# Reading a nanobody interface on a formate dehydrogenase subunit

A glutamate stands beside a largely hydrophobic, helical patch on the formate dehydrogenase F4B subunit of Alphaproteobacteria. This patch is the site for a designed nanobody.

Target: MSGGLDEAAFVAALDRVSAARPDLDPLAAGLLAALDLGLPGDSRAFARTFGVEHALVLRALSGLEEAGLVAVTARDGRTQRTRYTTSGSRASVPSPPASSRA

Starting nanobody: QVQLQESGGGLVQAGGSLRLSCAASGQTFSTLPVGWFRQAPGKEREFVALIGSSGSGTYYADSVQGRFTISRDNAETTVYLQMNSLKPEDTAVYYCAAGTILRLLLGGPEPYWGQGTQVTVSS

Predicted structure:
């Protein structure tokens, strides 16, 4: 359950996203797959975890935002670190009250 | 750095089958996903298939889905690509490489390409 990336779960999620949206390139599909697995929407964490340049992640996020598939919730003006969540009709976990309201 | 050696290529008629092998030495083989790529004359190298480090989690290019099967045997430090229902457009030099899943899908780890193994599918 905990620990590093579950590769089989990620590939399964990537397969589902790619089947639903064959127009997405692998990086965009990977961003959505990670969100579907419940990983937090954090551009730096994603870049580190998946071994992809941060600038490429940011470009993919911009495309996903333009397509209405993610919503950017914060951006650090100095580092460009970007927080995001799923948008549109994509399934999400119902929001129980956050304990910290962070 | 993992040292990878491709083998198993050859000449085969359309509709036939081949099995490619990607053999590695070093500890990092069992800790990294492995992918297969191919490059036809005059074309860019393209992704074919990948497999996760434990042998679970496979992903295929649309052009080979349902015809090719990737597998791995970490005890033998080898990854296999079973190619069935081969078509002339599968003709290419085939390469293997190790990397994270997304790095492989984005074109593999430049510049670490070996000599590859030639697959020729006659019509």
């Amino acid at each position: 359950m905990s620990g590093g990336l579950d590769e089989a779960a990620f590939v399964a999620a990537l397969d589902r996203v790619s089947a639903a949206r064959p127009d997405l390139d692998p990086l965009a599909a990977g961003l959505l797959a990670a969100l579907d697995l419940g990983l937090p929407g954090d551009s730096r964490a994603f870049a580190r975890t998946f071994g992809v340049e941060h600038a490429l992640v940011l470009r993919a996020l911009s495309g996903l935002e333009e397509a209405g598939l993610v919503a950017v919730t914060a951006r650090d003006g100095r580092t460009q670190r970007t927080r995001y969540t799923t948008s549109g009709s994509r399934a999400s976990v119902p929001s129980p009250p956050a304990s910290s309201r962070a | 750095q993992v040292q990878l050696q491709e083998s198993g290529g050859g000449l085969v008629q359309a509709g036939g089958s081949l099995r490619l092998s990607c053999a590695a030495s070093g500890q990092t083989f069992s800790t990294l996903p492995v992918g297969w790529f191919r490059q036809a004359p005059g074309k860019e190298r393209e992704f074919v298939a990948l497999i996760g480090s434990s042998g679970s989690g496979t992903y295929y290019a649309d052009s080979v889905q349902g015809r090719f099967t990737i597998s791995r045997d970490n005890a033998e430090t080898t990854v296999y690509l079973q190619m069935n229902s081969l078509k002339p457009e599968d003709t290419a030099v085939y390469y293997c490489a190790a990397g994270t899943i997304l790095r492989l899908l984005l074109g593999g780890p430049e510049p670490y390409w070996g000599q590859g193994t030639q697959v020729t599918v006659s019509s």

All structures here are predictions, and every outcome is computed from them rather than measured. Numbering runs sequentially along each chain, not by an antibody scheme.

In CDR2, the nanobody's Ser53 hydrogen-bonds to target Glu7, while Tyr59 lies across target Val11, Leu14 and Asp15 and hydrogen-bonds to Ser18. In CDR3, Thr100 hydrogen-bonds to the backbone of target Phe50, and Ile101, Leu102, Leu105 and Leu106 cover the hydrophobic patch.

Every swap is in the nanobody. Each mutant is built from and compared with the current lead, initially the starting design.

## 1. G52T, R103Q, G108L

Should this mutant be expected to gain binding? No, it is predicted to lose binding. Thr52 meets target Glu7 and Val11, but Gln103 and Leu108 only graze target Gly51. Meanwhile Tyr59 loses target Leu14 and Ile101 loses target Glu7, which may outweigh the gain.

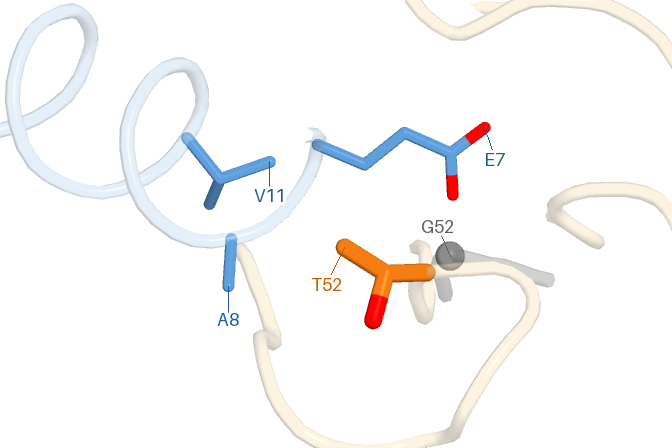
G52T beside target Glu7, Ala8 and Val11, with the old residue gray, the new orange and the target blue. The close-ups each come from a single predicted structure, whose polar contacts are dashed; the discussion ignores those that don't recur across predictions.

## 2. I101V, P109G

Is this pair harmful or helpful to the modelled complex? Harmful. The shorter Val101 keeps target Phe10 but trades Glu7 for Val11, and Tyr59 slips off target Leu14. Position 109 has no lasting contact either way, though glycine might loosen CDR3.

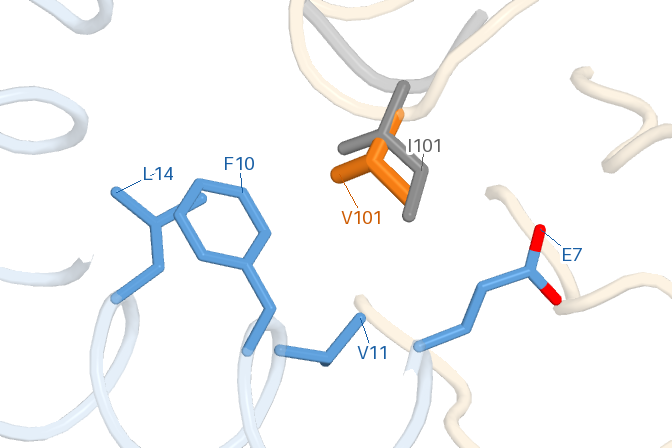
I101V with target Glu7, Phe10, Val11 and Leu14.

## 3. G52N, T58V

Is predicted binding preserved, improved or reduced? Greatly reduced. Gly52 and Thr58 only brush target Glu7 and Val11 respectively, and the mutant cannot be placed reliably. Such light contacts do not explain the loss.

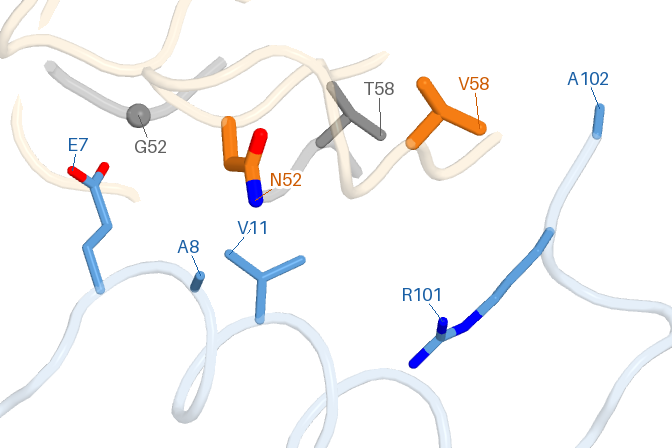
T58V and G52N near target Glu7, Ala8 and Val11.

## 4. S53H, T100L, L102N

Is there any predicted benefit here? None; the set is a large liability, leaving no dependable model. It removes the hydroxyls of Ser53 and Thr100, which hydrogen-bond to target Glu7 and Phe50. It also puts a polar amide where Leu102 nestles among target Phe10, Phe46, Phe50 and Val52. Any of these could be costly.

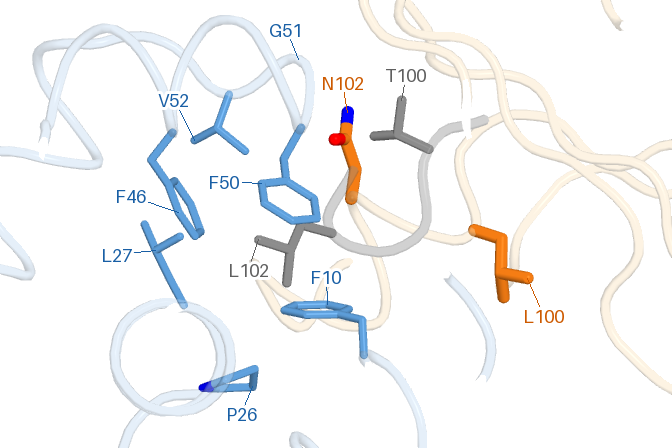
L102N and T100L around target Phe10, Phe46 and Phe50.

## 5. S54G, L105I

Does this mutant retain, exceed or fall short of the current lead's predicted binding? It falls far short, with no trustworthy placement. In the lead, Ser54 skims target Glu7 and Leu105 rests against target Pro26. Added flexibility or isoleucine's branching near the backbone might disturb the loops.

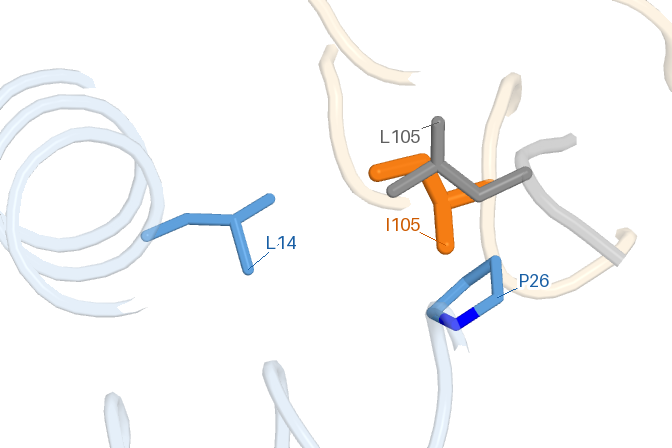
L105I with target Leu14 and Pro26.

## 6. G52Y, R103F

Do these aromatics bring a predicted gain? No, a large loss, and the docking becomes uncertain. Gly52 sits lightly by target Glu7, and Arg103 by target Phe50 and Gly51. The rings may not fit, though neither is tested alone.

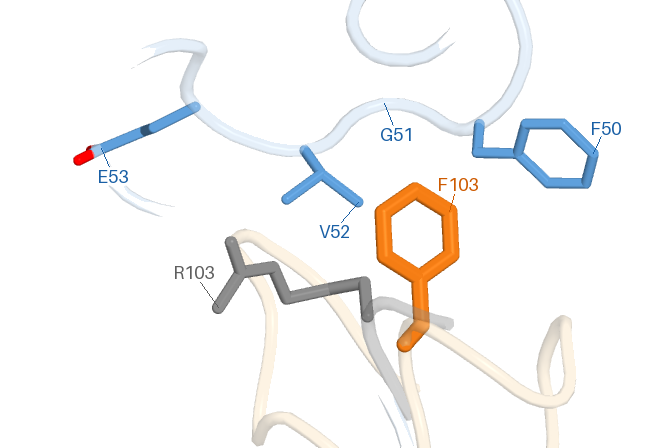
R103F near target Phe50, Gly51, Val52 and Glu53.

## 7. G57A, L102M

Are these swaps predicted to harm or help? They help, and this mutant becomes the current lead. Alanine's methyl turns glancing contact into packing with target Glu7, Ala8 and Val11. Flexible Met102 keeps target Phe10 and Phe50 and exchanges Phe46 and Val52 for Pro26 and Leu27, while Leu105 leaves Pro26. Either swap may improve the nonpolar fit.

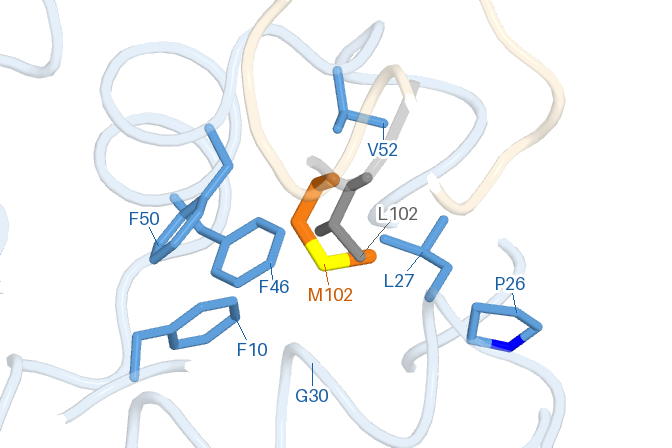
L102M among target Phe10, Pro26, Leu27 and Phe50.

## 8. T58L, M102F

Does predicted binding hold, rise or fall? It falls steeply, and no convincing complex emerges. A rigid ring may not follow methionine's path among target Phe10, Pro26, Leu27 and Phe50. Losing Thr58, which only brushes target Val11, could also matter.

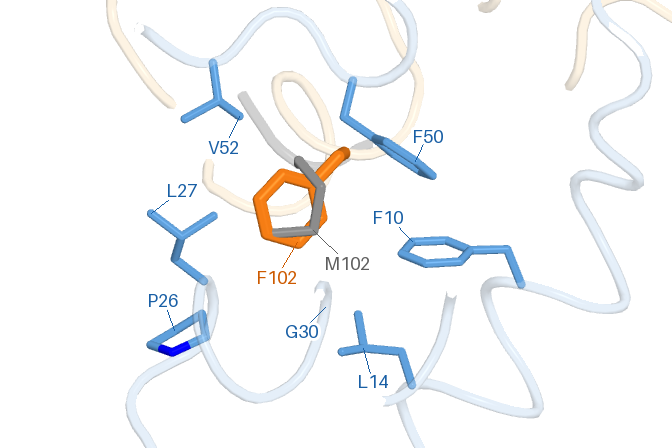
M102F among target Phe10, Pro26, Leu27 and Phe50.

## 9. A57P, Y59F

Does the model find any benefit in this pair? None; it is a severe liability, with no reliable placement. Proline constrains the backbone where Ala57 meets target Glu7, Ala8 and Val11. Phenylalanine removes Tyr59's hydroxyl beside target Asp15. Either change could unsettle CDR2.

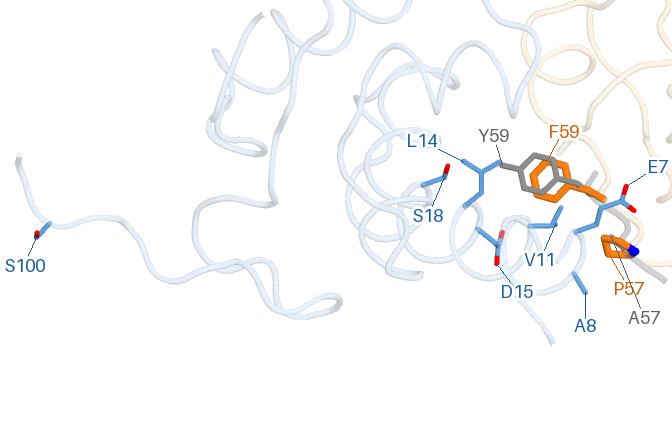
A57P and Y59F along target Ala8, Val11, Asp15 and Ser18.

## 10. G52T, P111A

How does predicted binding compare with the current lead's? It exceeds it, and both swaps are kept. Thr52 and Pro33 now press against target Glu7, although Ala57 leaves it and Arg103 loses a salt bridge to target Glu53. Position 111 stays clear of the target. G52T also appears in mutant 1, so its effect may depend on context, or P111A may supply the gain.

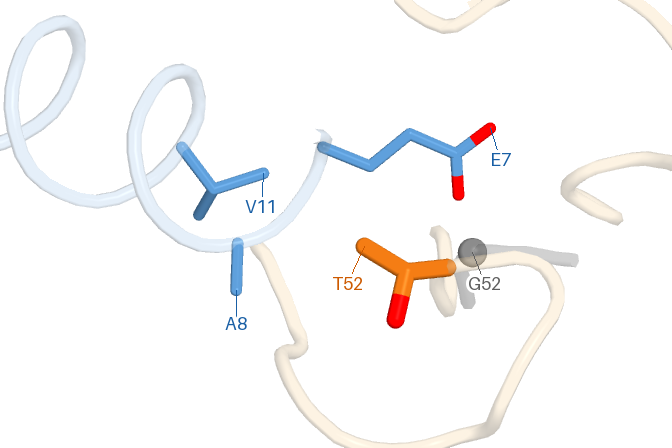
G52T with target Glu7, Ala8 and Val11.

## 11. T31K, M102N

Is this a predicted gain-of-binding mutant? No, it loses heavily and cannot be docked with confidence. Thr31 has no stable contact, whereas Met102 lies among target Phe10, Pro26, Leu27, Gly30 and Phe50. As in mutant 4, asparagine probably suits this greasy pocket poorly.

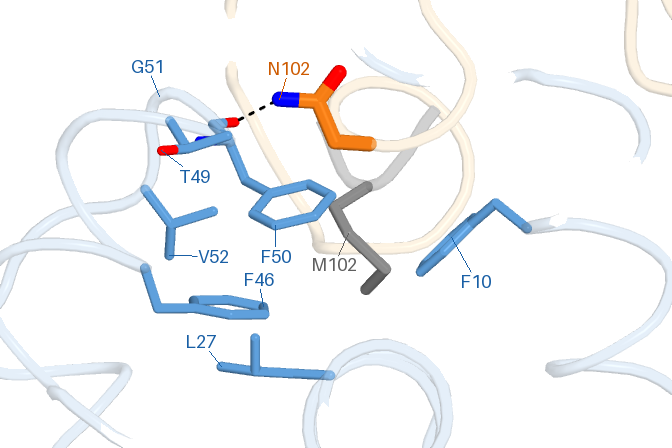
M102N near target Phe10, Leu27, Phe46 and Phe50.

## 12. T31I, P33E, S53K

Is this trio expected to harm or help? It does great harm, leaving the placement uncertain. Glu33 puts negative charge where proline touches target Glu7, and lysine, despite its complementary charge, may be too long to reproduce Ser53's hydrogen bonds there. Thr31 has no lasting contact to lose.

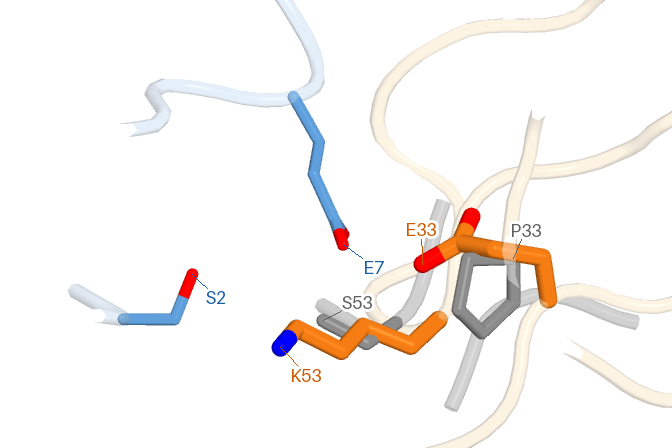
S53K and P33E near target Ser2 and Glu7.

## 13. Y59R, L106I

Is modelled binding preserved, improved or reduced? Roughly preserved, so the current lead stays. Arg59 gives up target Val11 but keeps Leu14 and the Ser18 hydrogen bond, and forms a salt bridge with Asp15. Ile106 touches target Leu27 and Val52 just as leucine does, and Arg103 regains its bridge to target Glu53. The exchanges appear to balance.

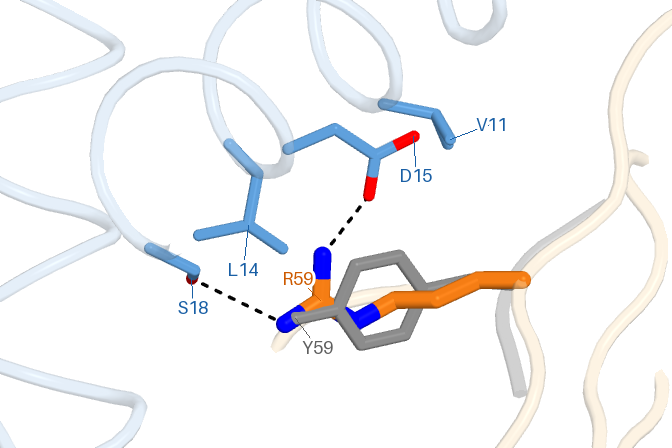
Y59R with target Val11, Leu14, Asp15 and Ser18.

## 14. T28S, R103Q, G108L

Is any benefit expected from these swaps? Yes, a predicted benefit, and all three enter the current lead. Gln103 keeps arginine's hydrogen bond to the backbone of target Gly51 and adds packing there. Leu108 reaches target Val52, where glycine offers nothing, and Leu106 gains target Pro26. Position 28 makes no lasting contact. The two CDR3 swaps only graze the target in mutant 1, so intervening changes may have positioned them better.

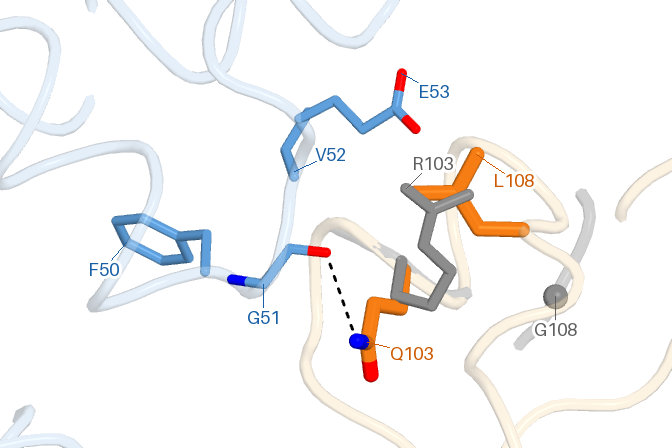
R103Q and G108L beside target Phe50, Gly51, Val52 and Glu53.

## 15. Y59W, Q103T

Does this mutant match, surpass or trail the current lead in predicted binding? It trails badly. Trp59 keeps target Asp15 and trades Val11 for Leu14, but loses the Ser18 hydrogen bond. The shorter Thr103 still touches target Gly51 without bonding to its backbone. These lost hydrogen bonds plausibly explain the drop.

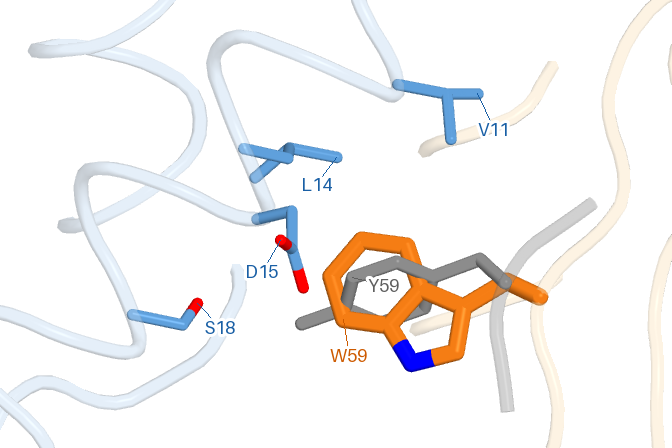
Y59W with target Val11, Leu14, Asp15 and Ser18.

## 16. V34A, T52S

Should a gain in binding be predicted here? No, the result is about neutral and the current lead stands. Lacking threonine's methyl, Ser52 only skims target Glu7, and Ile101 loses that residue too. Position 34 stays off the interface. This packing around Glu7 seems dispensable here.

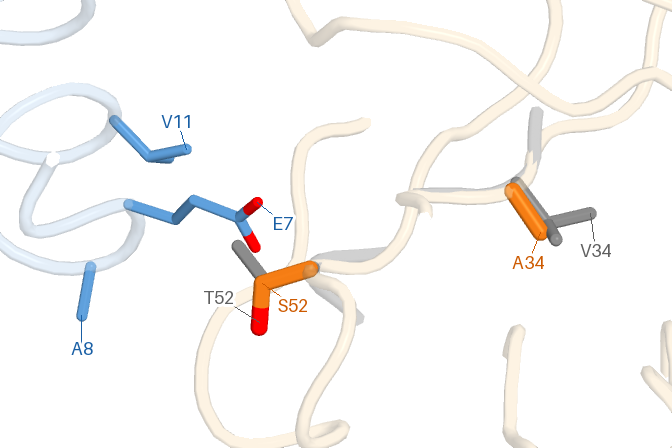
T52S and V34A, with target Glu7, Ala8 and Val11.

## 17. P33M, L105I

Are these swaps harmful or helpful in the model? Harmful. Met33 preserves proline's contact with target Glu7, but Ile105 only grazes target Leu14 and Pro26, whereas leucine sits firmly against Leu14. Ile101 shifts from target Glu7 to Val11 and Phe50. Together with mutant 5, this hints that leucine's shape suits position 105 better.

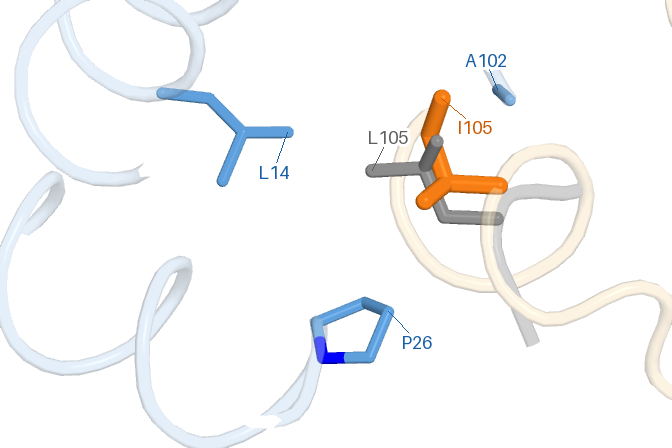
L105I near target Leu14 and Pro26.

## What this target wants

Mutant 14 is the best design overall, carrying T28S, G52T, G57A, L102M, R103Q, G108L and P111A. Its interface is confidently modelled, and its predicted binding is far better than the starting design's.

Final nanobody: QVQLQESGGGLVQAGGSLRLSCAASGQSFSTLPVGWFRQAPGKEREFVALITSSGSATYYADSVQGRFTISRDNAETTVYLQMNSLKPEDTAVYYCAAGTIMQLLLGLPEAYWGQGTQVTVSS

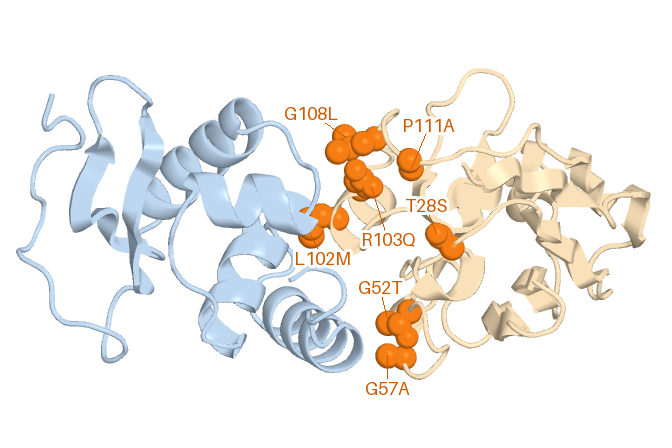
The final complex, with the target pale blue, the nanobody pale orange and changed side chains as orange spheres.

The predictions favor a hydrophobic CDR3, with Met102 among target Phe10, Leu27, Gly30, Phe46 and Phe50. Around it sit Ile101 against target Glu7 and Phe10, Leu105 against Leu14, leucine or isoleucine at 106 against Leu27 and Val52, and Leu108 against Val52.

At the rim they favor hydrogen bonds: Ser53 to target Glu7, Thr100 and Gln103 to the backbones of target Phe50 and Gly51, and tyrosine or arginine at 59 to target Ser18. Small residues suit the target's Glu7–Val11 stretch, with threonine or serine at nanobody position 52 and alanine at 57.

Because swaps come in groups, individual verdicts remain inferences. Still, the predictions argue against asparagine or phenylalanine at 102, isoleucine at 105, asparagine or tyrosine at 52, and swaps that sacrifice the rim's hydrogen bonds.